User: The target is a PilZ domain-containing protein from Planctomycetota: MALFFRRKAIMISFEKRKYKRIDSNTRLELYFDDTLFKAEVINLSLSGICCKTIARYNYLPDKILNFDLFIPINNETYLIKSHGLIVRETYSAGICFLAIYYNGLINDQSKDILKRYIFA
The starting minibinder is: EDFLEELRDYLSPETLAKVAAIAKRAPLSERERRVLARFLLRVVKKGGEERAEEYLAVLAGLSSEQMKDFLEFVEEVE

Co-folded model of the target and the binder:
């Protein structure tokens, strides 16, 4: 009896597999061909980041970039250093808005840091 | 099948086979296939087939769960 409800709850949870996304203004640094672009996180999840930077589109030729994400948890700042896949870029009034996917690209330690931050 | 139609004008048969393999392996729903096709069309129109292949190499390494999550993220930010 209880197993039927738990299997159905698992199916419902599986269908709701969209990761929690939180608003955040954490520090983000983007690297294109070793050139540093400072960015401001708008929101993030275990899947990826939405951010903004003043970099123009023609300064972002690579769609796979390296990034440093600085995650504050309590009294410590943790560094997530990884690469990510740019999946959307838009420009408005000199601001470049980027969506960056990193799930499956970040290592287990970085994923644990993100989990602690998102679900704190 | 139909989700590849517009891509056929831009991608070689070899690259199209890679896209089809990703869609079949997951497997992707009809909605998820349309999102994938729209995404790849954007990529190829900006950076050509070479850029699309770079993306496909990364996407081929994702698990089925991660691939579906990727497409959900793509659709969300469209």
Where do they meet?

Expert: The binder's third, fourth and fifth helices lie against target strands carrying Leu85, Val87, Ala99 and Tyr101. Around these are loops with charged residues, including the target's Arg17, Lys18, Asp62 and Lys63. All structures and binding outcomes here come from computation, not measurement. The starting design is the baseline until a step improves on it.

User: The binder's Glu14, in helix 2, has no steady target contact. Assuming the Glu14Ala variant were built, would it be expected to beat the baseline at binding?

Expert: Probably not; they are predicted to be even. Alanine makes no contact either, so the position seems too remote to matter.

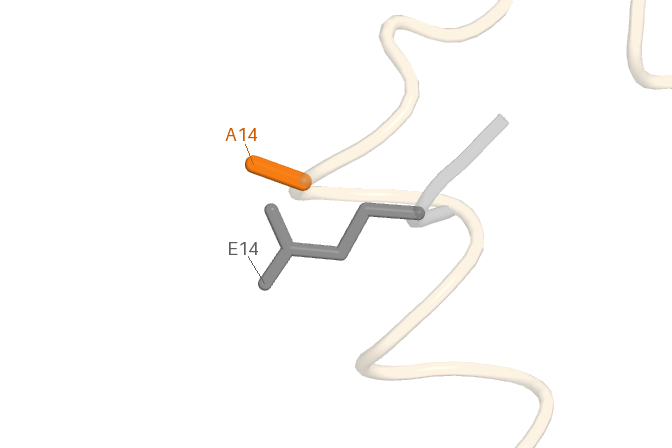
Glu14Ala, with the old side chain gray and the new one orange; target residues, blue in these close-ups, are too distant to appear here. Throughout, dashed lines are the polar contacts of just the one model drawn; the discussion ignores those that don't recur across predictions.

User: Binder Lys46, in helix 3, forms a salt bridge with target Glu89. What's Lys46Arg likely to do to binding?

Expert: Likely nothing, by the prediction. Arginine keeps the bridge, suggesting that either positive side chain serves.

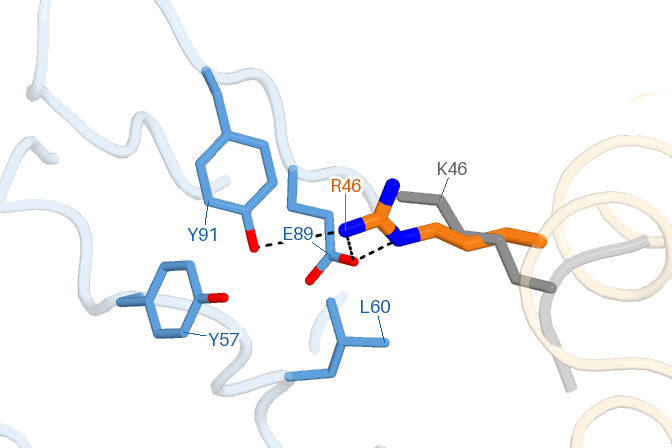
Lys46Arg with target Tyr57, Leu60, Glu89 and Tyr91.

User: Binder Phe73, in helix 5, rests against the target's Arg21, Gly48, Val87, Ala99, Ile100 and Tyr101. Would Phe73Trp be expected to bind less well than the baseline?

Expert: No, comparable binding is predicted. Tryptophan trades Gly48 and Ile100 for the target's Ile49 and Cys50. The pocket apparently accommodates a larger ring without rewarding it.

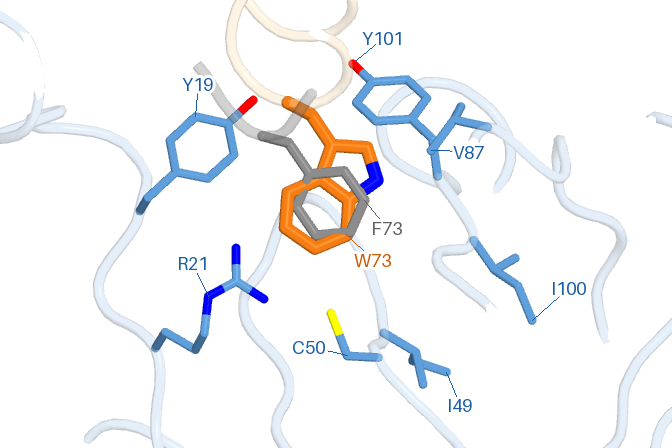
Phe73Trp among target Tyr19, Arg21, Ile49, Cys50, Val87, Ile100 and Tyr101.

User: Binder Arg42, in helix 3, hydrogen-bonds to the backbone of target Val87 but sits near the similarly charged Arg88. Would Arg42Lys beat the baseline?

Expert: Probably not; the prediction is a tie. Lysine keeps the backbone bond, which may matter more than easing the close approach to Arg88.

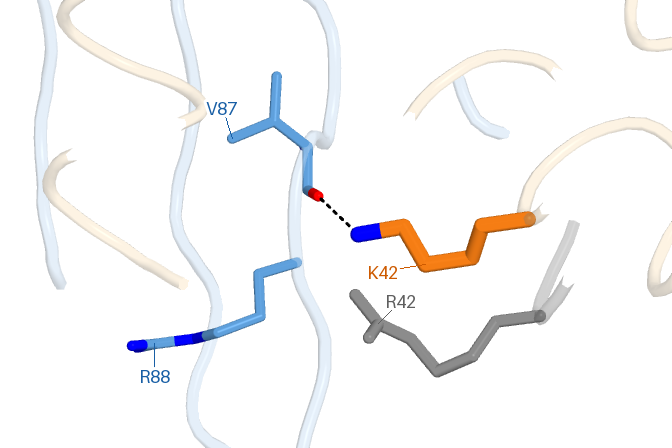
Arg42Lys beside target Val87 and Arg88.

User: Binder Glu72, in helix 5, only grazes target Arg17 and Lys18. What's Glu72Asp likely to do?

Expert: Likely enhance binding, according to the prediction, so it enters the baseline. The shorter aspartate has no steady target contact, which leaves the gain unexplained.

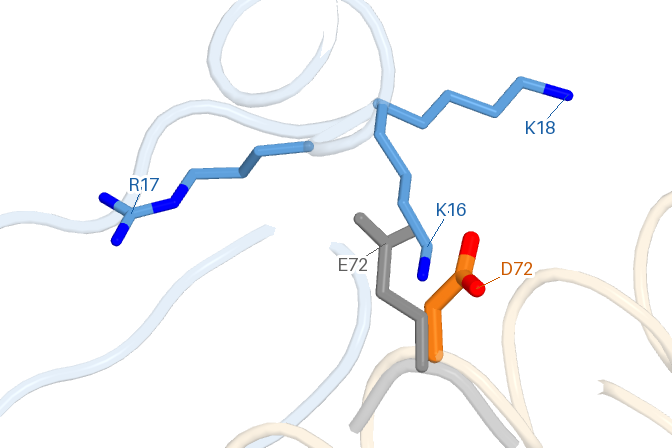
Glu72Asp near target Lys16, Arg17 and Lys18.

User: Binder Gln66, in helix 5, touches target Gly104 and hydrogen-bonds through its backbone to Tyr101. Is Gln66Asp predicted to give weaker binding?

Expert: No, similar binding is expected, and the baseline stays. Aspartate keeps both interactions, plausibly because a backbone bond depends little on the side chain.

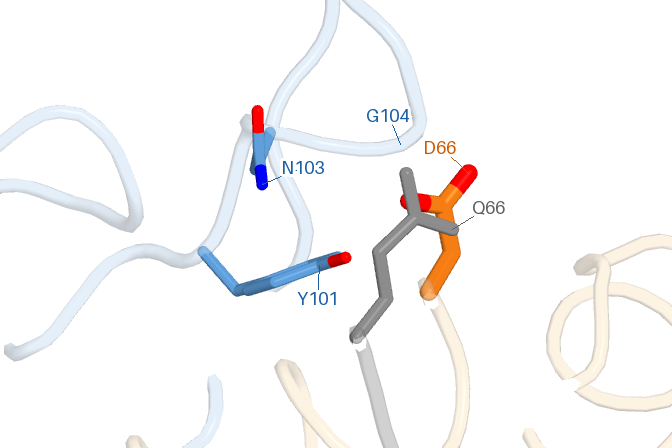
Gln66Asp with target Tyr101, Asn103 and Gly104.

User: Binder Tyr55, in helix 4, lies against target Lys63, Leu85 and Ile86, and hydrogen-bonds to the backbones of Lys63 and Ile86. If Tyr55Glu were built, would it be expected to bind better than the baseline?

Expert: Probably not; it is predicted to fall far short. Glutamate retains only contact with Lys63. It can neither cover the hydrophobic strand like a ring nor donate a hydrogen bond like a hydroxyl, which likely explains the loss.

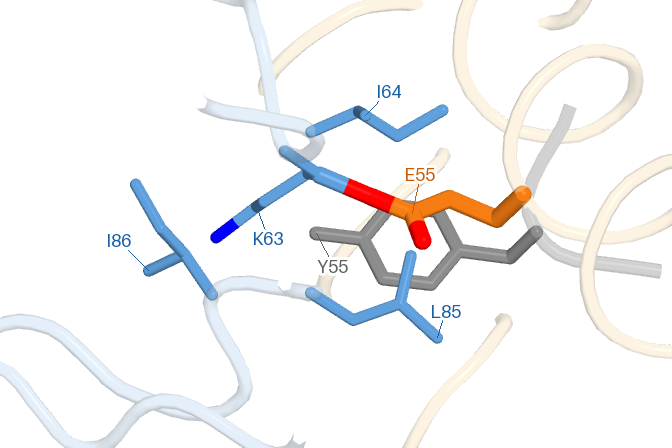
Tyr55Glu against target Lys63, Ile64, Leu85 and Ile86.

User: Back at binder Arg42, with its bond to the target's Val87 backbone and its proximity to Arg88, what's Arg42Asp likely to do?

Expert: Likely diminish binding, the prediction says. Aspartate has no steady target contact, and the salt bridge from binder Lys46 to target Glu89 also goes. Since lysine is tolerated, this position seems to need a long hydrogen-bond donor more than a charge complementary to Arg88.

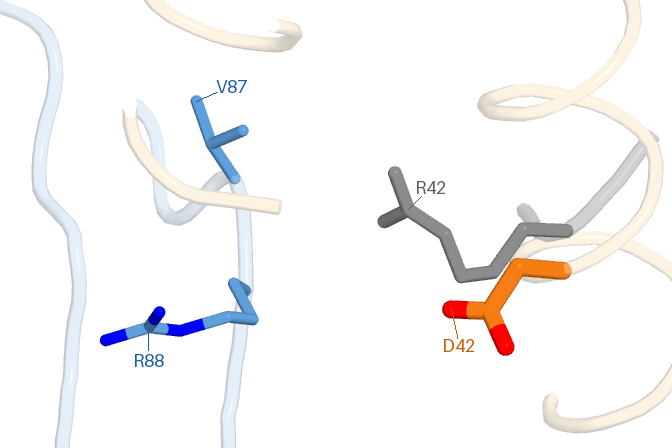
Arg42Asp beside target Val87 and Arg88.

User: Binder Phe39, in helix 3, leans on target Val87. Would Phe39Gly be expected to bind less well?

Expert: Yes, much weaker binding is predicted. Glycine loses the contact, and binder Tyr55 loses its hold on target Ile86. Removing the ring probably leaves a cavity, and glycine may also loosen the helix.

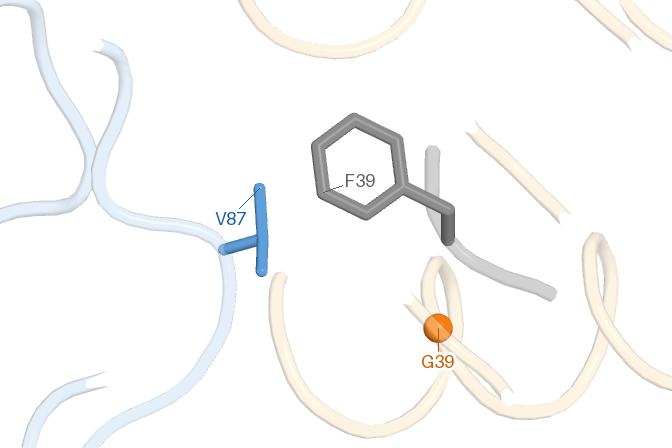
Phe39Gly next to target Val87.

User: Binder Glu54, in helix 4, just brushes target Ile64. Would a Glu54Gln variant outdo the baseline?

Expert: Probably not; they are predicted to be level. Glutamine settles against target Lys63, but this peripheral contact apparently adds little.

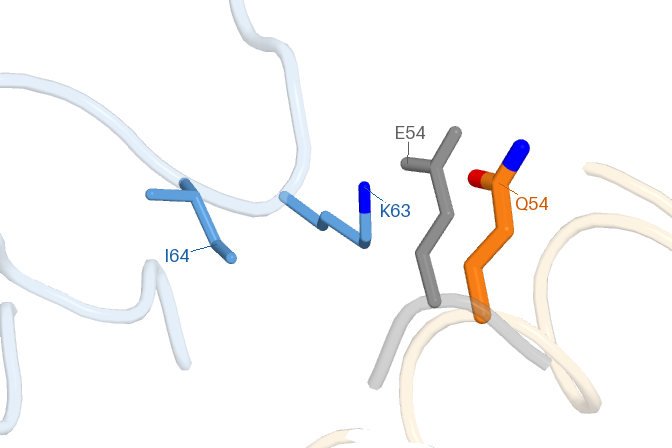
Glu54Gln near target Lys63 and Ile64.

User: Binder Val77, near the end of helix 5, touches target Ala99. What's Val77Asn likely to do to binding?

Expert: Likely enhance it, in the model, and it joins Glu72Asp in the baseline. Asparagine still touches Ala99. Elsewhere, binder Arg42 gains a salt bridge with target Asp62, while binder Tyr55 stops packing against Ile86. A polar residue may suit the helix end, but the contacts give no clear reason.

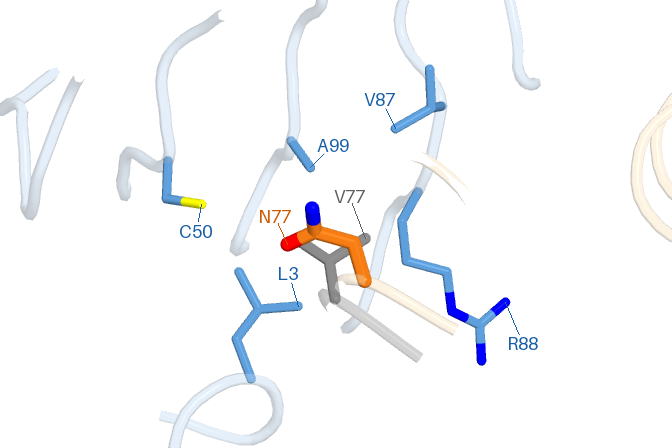
Val77Asn with target Leu3, Cys50, Val87, Arg88 and Ala99.

User: Binder Leu62, in a loop, skims target Tyr101, Asn103 and Gly104. Is a drop in binding expected with Leu62Ala?

Expert: No, comparable binding is predicted. Alanine has no steady target contact, and several contacts shift elsewhere, suggesting that leucine's light touch is dispensable.

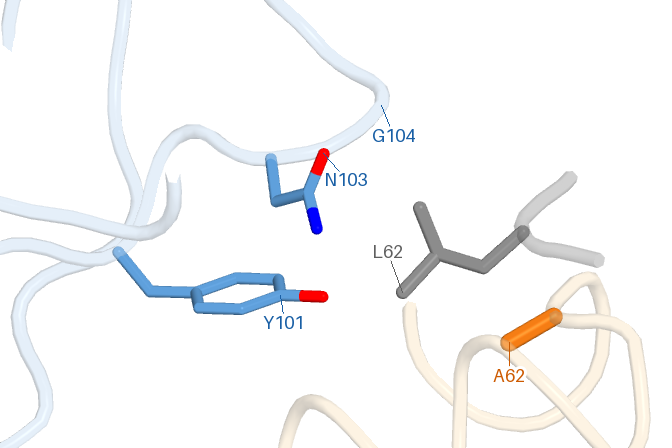
Binder Leu62Ala near target Tyr101, Asn103 and Gly104.

User: Binder Glu76, in helix 5, now forms a salt bridge with target Arg17. Assuming Glu76Asp were built, would it beat the baseline?

Expert: Probably not; they come out even in the prediction. Aspartate keeps the bridge, perhaps because the flexible arginine can adjust to a shorter partner.

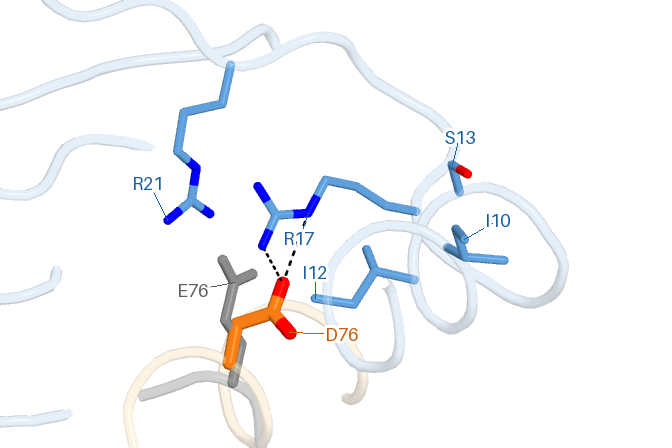
Glu76Asp with target Ile10, Ile12, Ser13, Arg17 and Arg21.

User: Its neighbor in the binder, Glu75, has no lasting target contact. What's Glu75His likely to do?

Expert: Likely nothing to predicted binding. Histidine finds no steady partner either. The bridge from binder Arg42 to target Asp62 disappears, which suggests it contributes little.

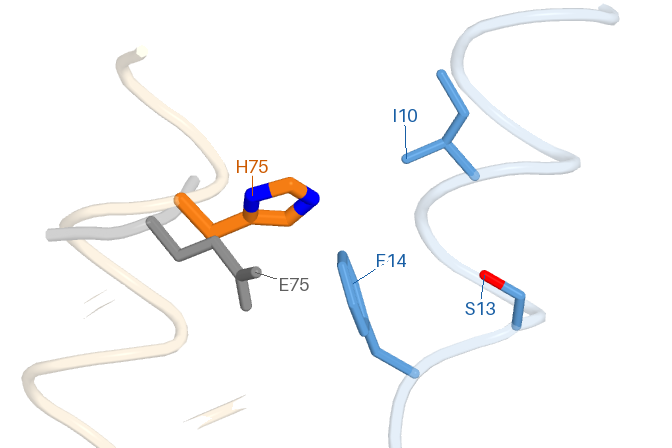
Glu75His near target Ile10, Ser13 and Phe14.

User: Binder Asp69, in helix 5, sits against target Tyr19 and Tyr101 and hydrogen-bonds to Ser47, Tyr101 and Asn103. Is Asp69Glu predicted to bind less well?

Expert: Yes, weaker binding is expected. Glutamate hydrogen-bonds to Tyr19 and Asn103 but loses Ser47 and Tyr101. The charge is unchanged, so the extra length probably pushes the carboxylate out of register with this polar cluster.

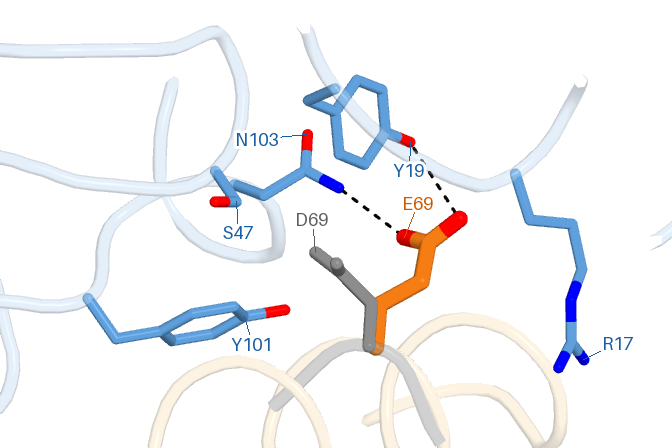
Asp69Glu among target Arg17, Tyr19, Ser47, Tyr101 and Asn103.

User: Binder Glu65, in helix 5, makes a salt bridge with target Lys18. Would Glu65Asp improve on the baseline?

Expert: Probably not; predicted binding is about the same. The bridge survives, so charge seems to count for more than length here.

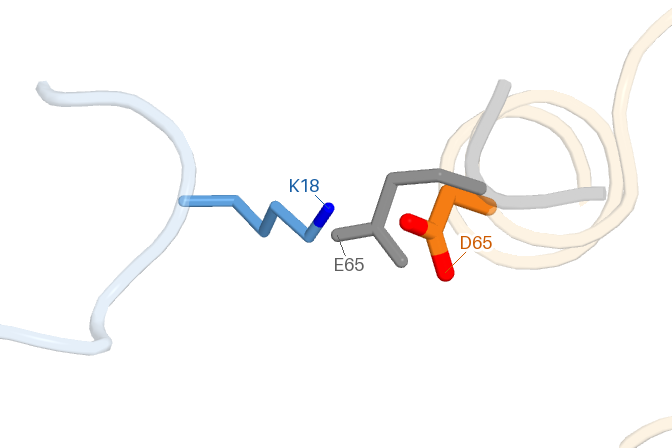
Glu65Asp beside target Lys18.

User: Binder Arg51, in helix 4, lies against target Lys63. What's Arg51Gln likely to do to binding?

Expert: Likely enhance it, by the prediction, so the baseline takes this substitution too. Glutamine hydrogen-bonds to the backbone of target Asp62. The gain may come from that bond, from removing a positive charge beside Lys63, or from both.

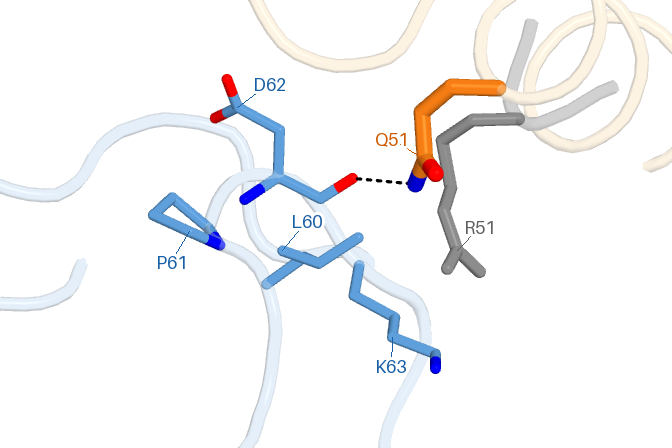
Arg51Gln with target Leu60, Pro61, Asp62 and Lys63.

User: Binder Phe70, in helix 5, nestles against target Leu85, Val87 and Tyr101. Would poorer binding be expected from Phe70Tyr?

Expert: Yes, far weaker binding is predicted. Tyrosine touches the same residues, though binder Glu76 loses its bridge to target Arg17. The ring's contacts don't account for the drop; possibly the added hydroxyl is crowded, or buried without a hydrogen-bond partner.

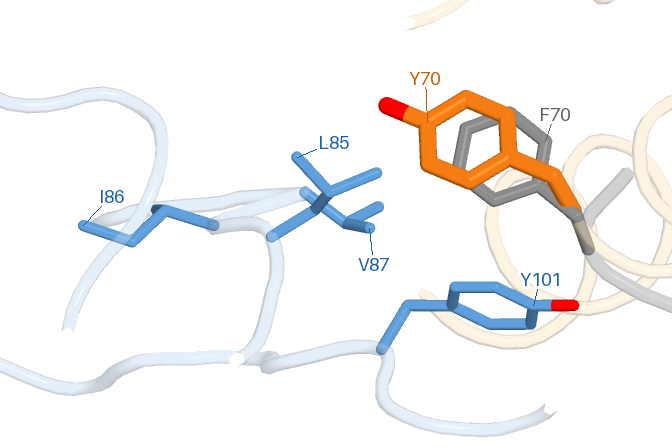
Phe70Tyr against target Leu85, Ile86, Val87 and Tyr101.

User: Which design comes out best overall?

Expert: The one carrying Arg51Gln, Glu72Asp and Val77Asn. It has a confidently modelled interface and is predicted to bind far better than the start. Its sequence is: EDFLEELRDYLSPETLAKVAAIAKRAPLSERERRVLARFLLRVVKKGGEEQAEEYLAVLAGLSSEQMKDFLDFVEENE

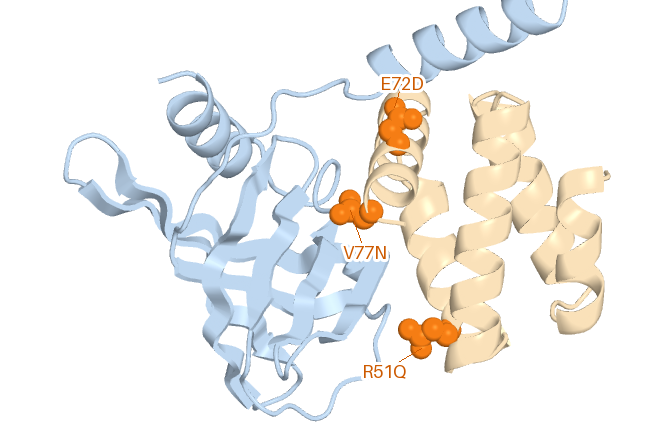
The final complex, with the target pale blue, the binder pale orange and the side chains that differ from the start as orange spheres.

User: So what does this target want from a binder?

Expert: The predictions favor aromatic cover over the target's Leu85 and Val87, supplied by binder Phe39, Tyr55 and Phe70, with either phenylalanine or tryptophan at 73. Around that core, they favor well-placed hydrogen bonds: Tyr55 and Gln51 to the target's backbone, arginine or lysine at 42 to the backbone of target Val87, and the short Asp69 to target Ser47, Tyr101 and Asn103.

The outer salt bridges look more forgiving, accepting either lysine or arginine at binder position 46 and either acid at 65 and 76. Aspartate at 72 and asparagine at 77 are also favored, for unclear reasons. The predictions argue against stripping the ring from 39 or 55, placing an acid at 42, lengthening the acid at 69, or adding a hydroxyl at 70.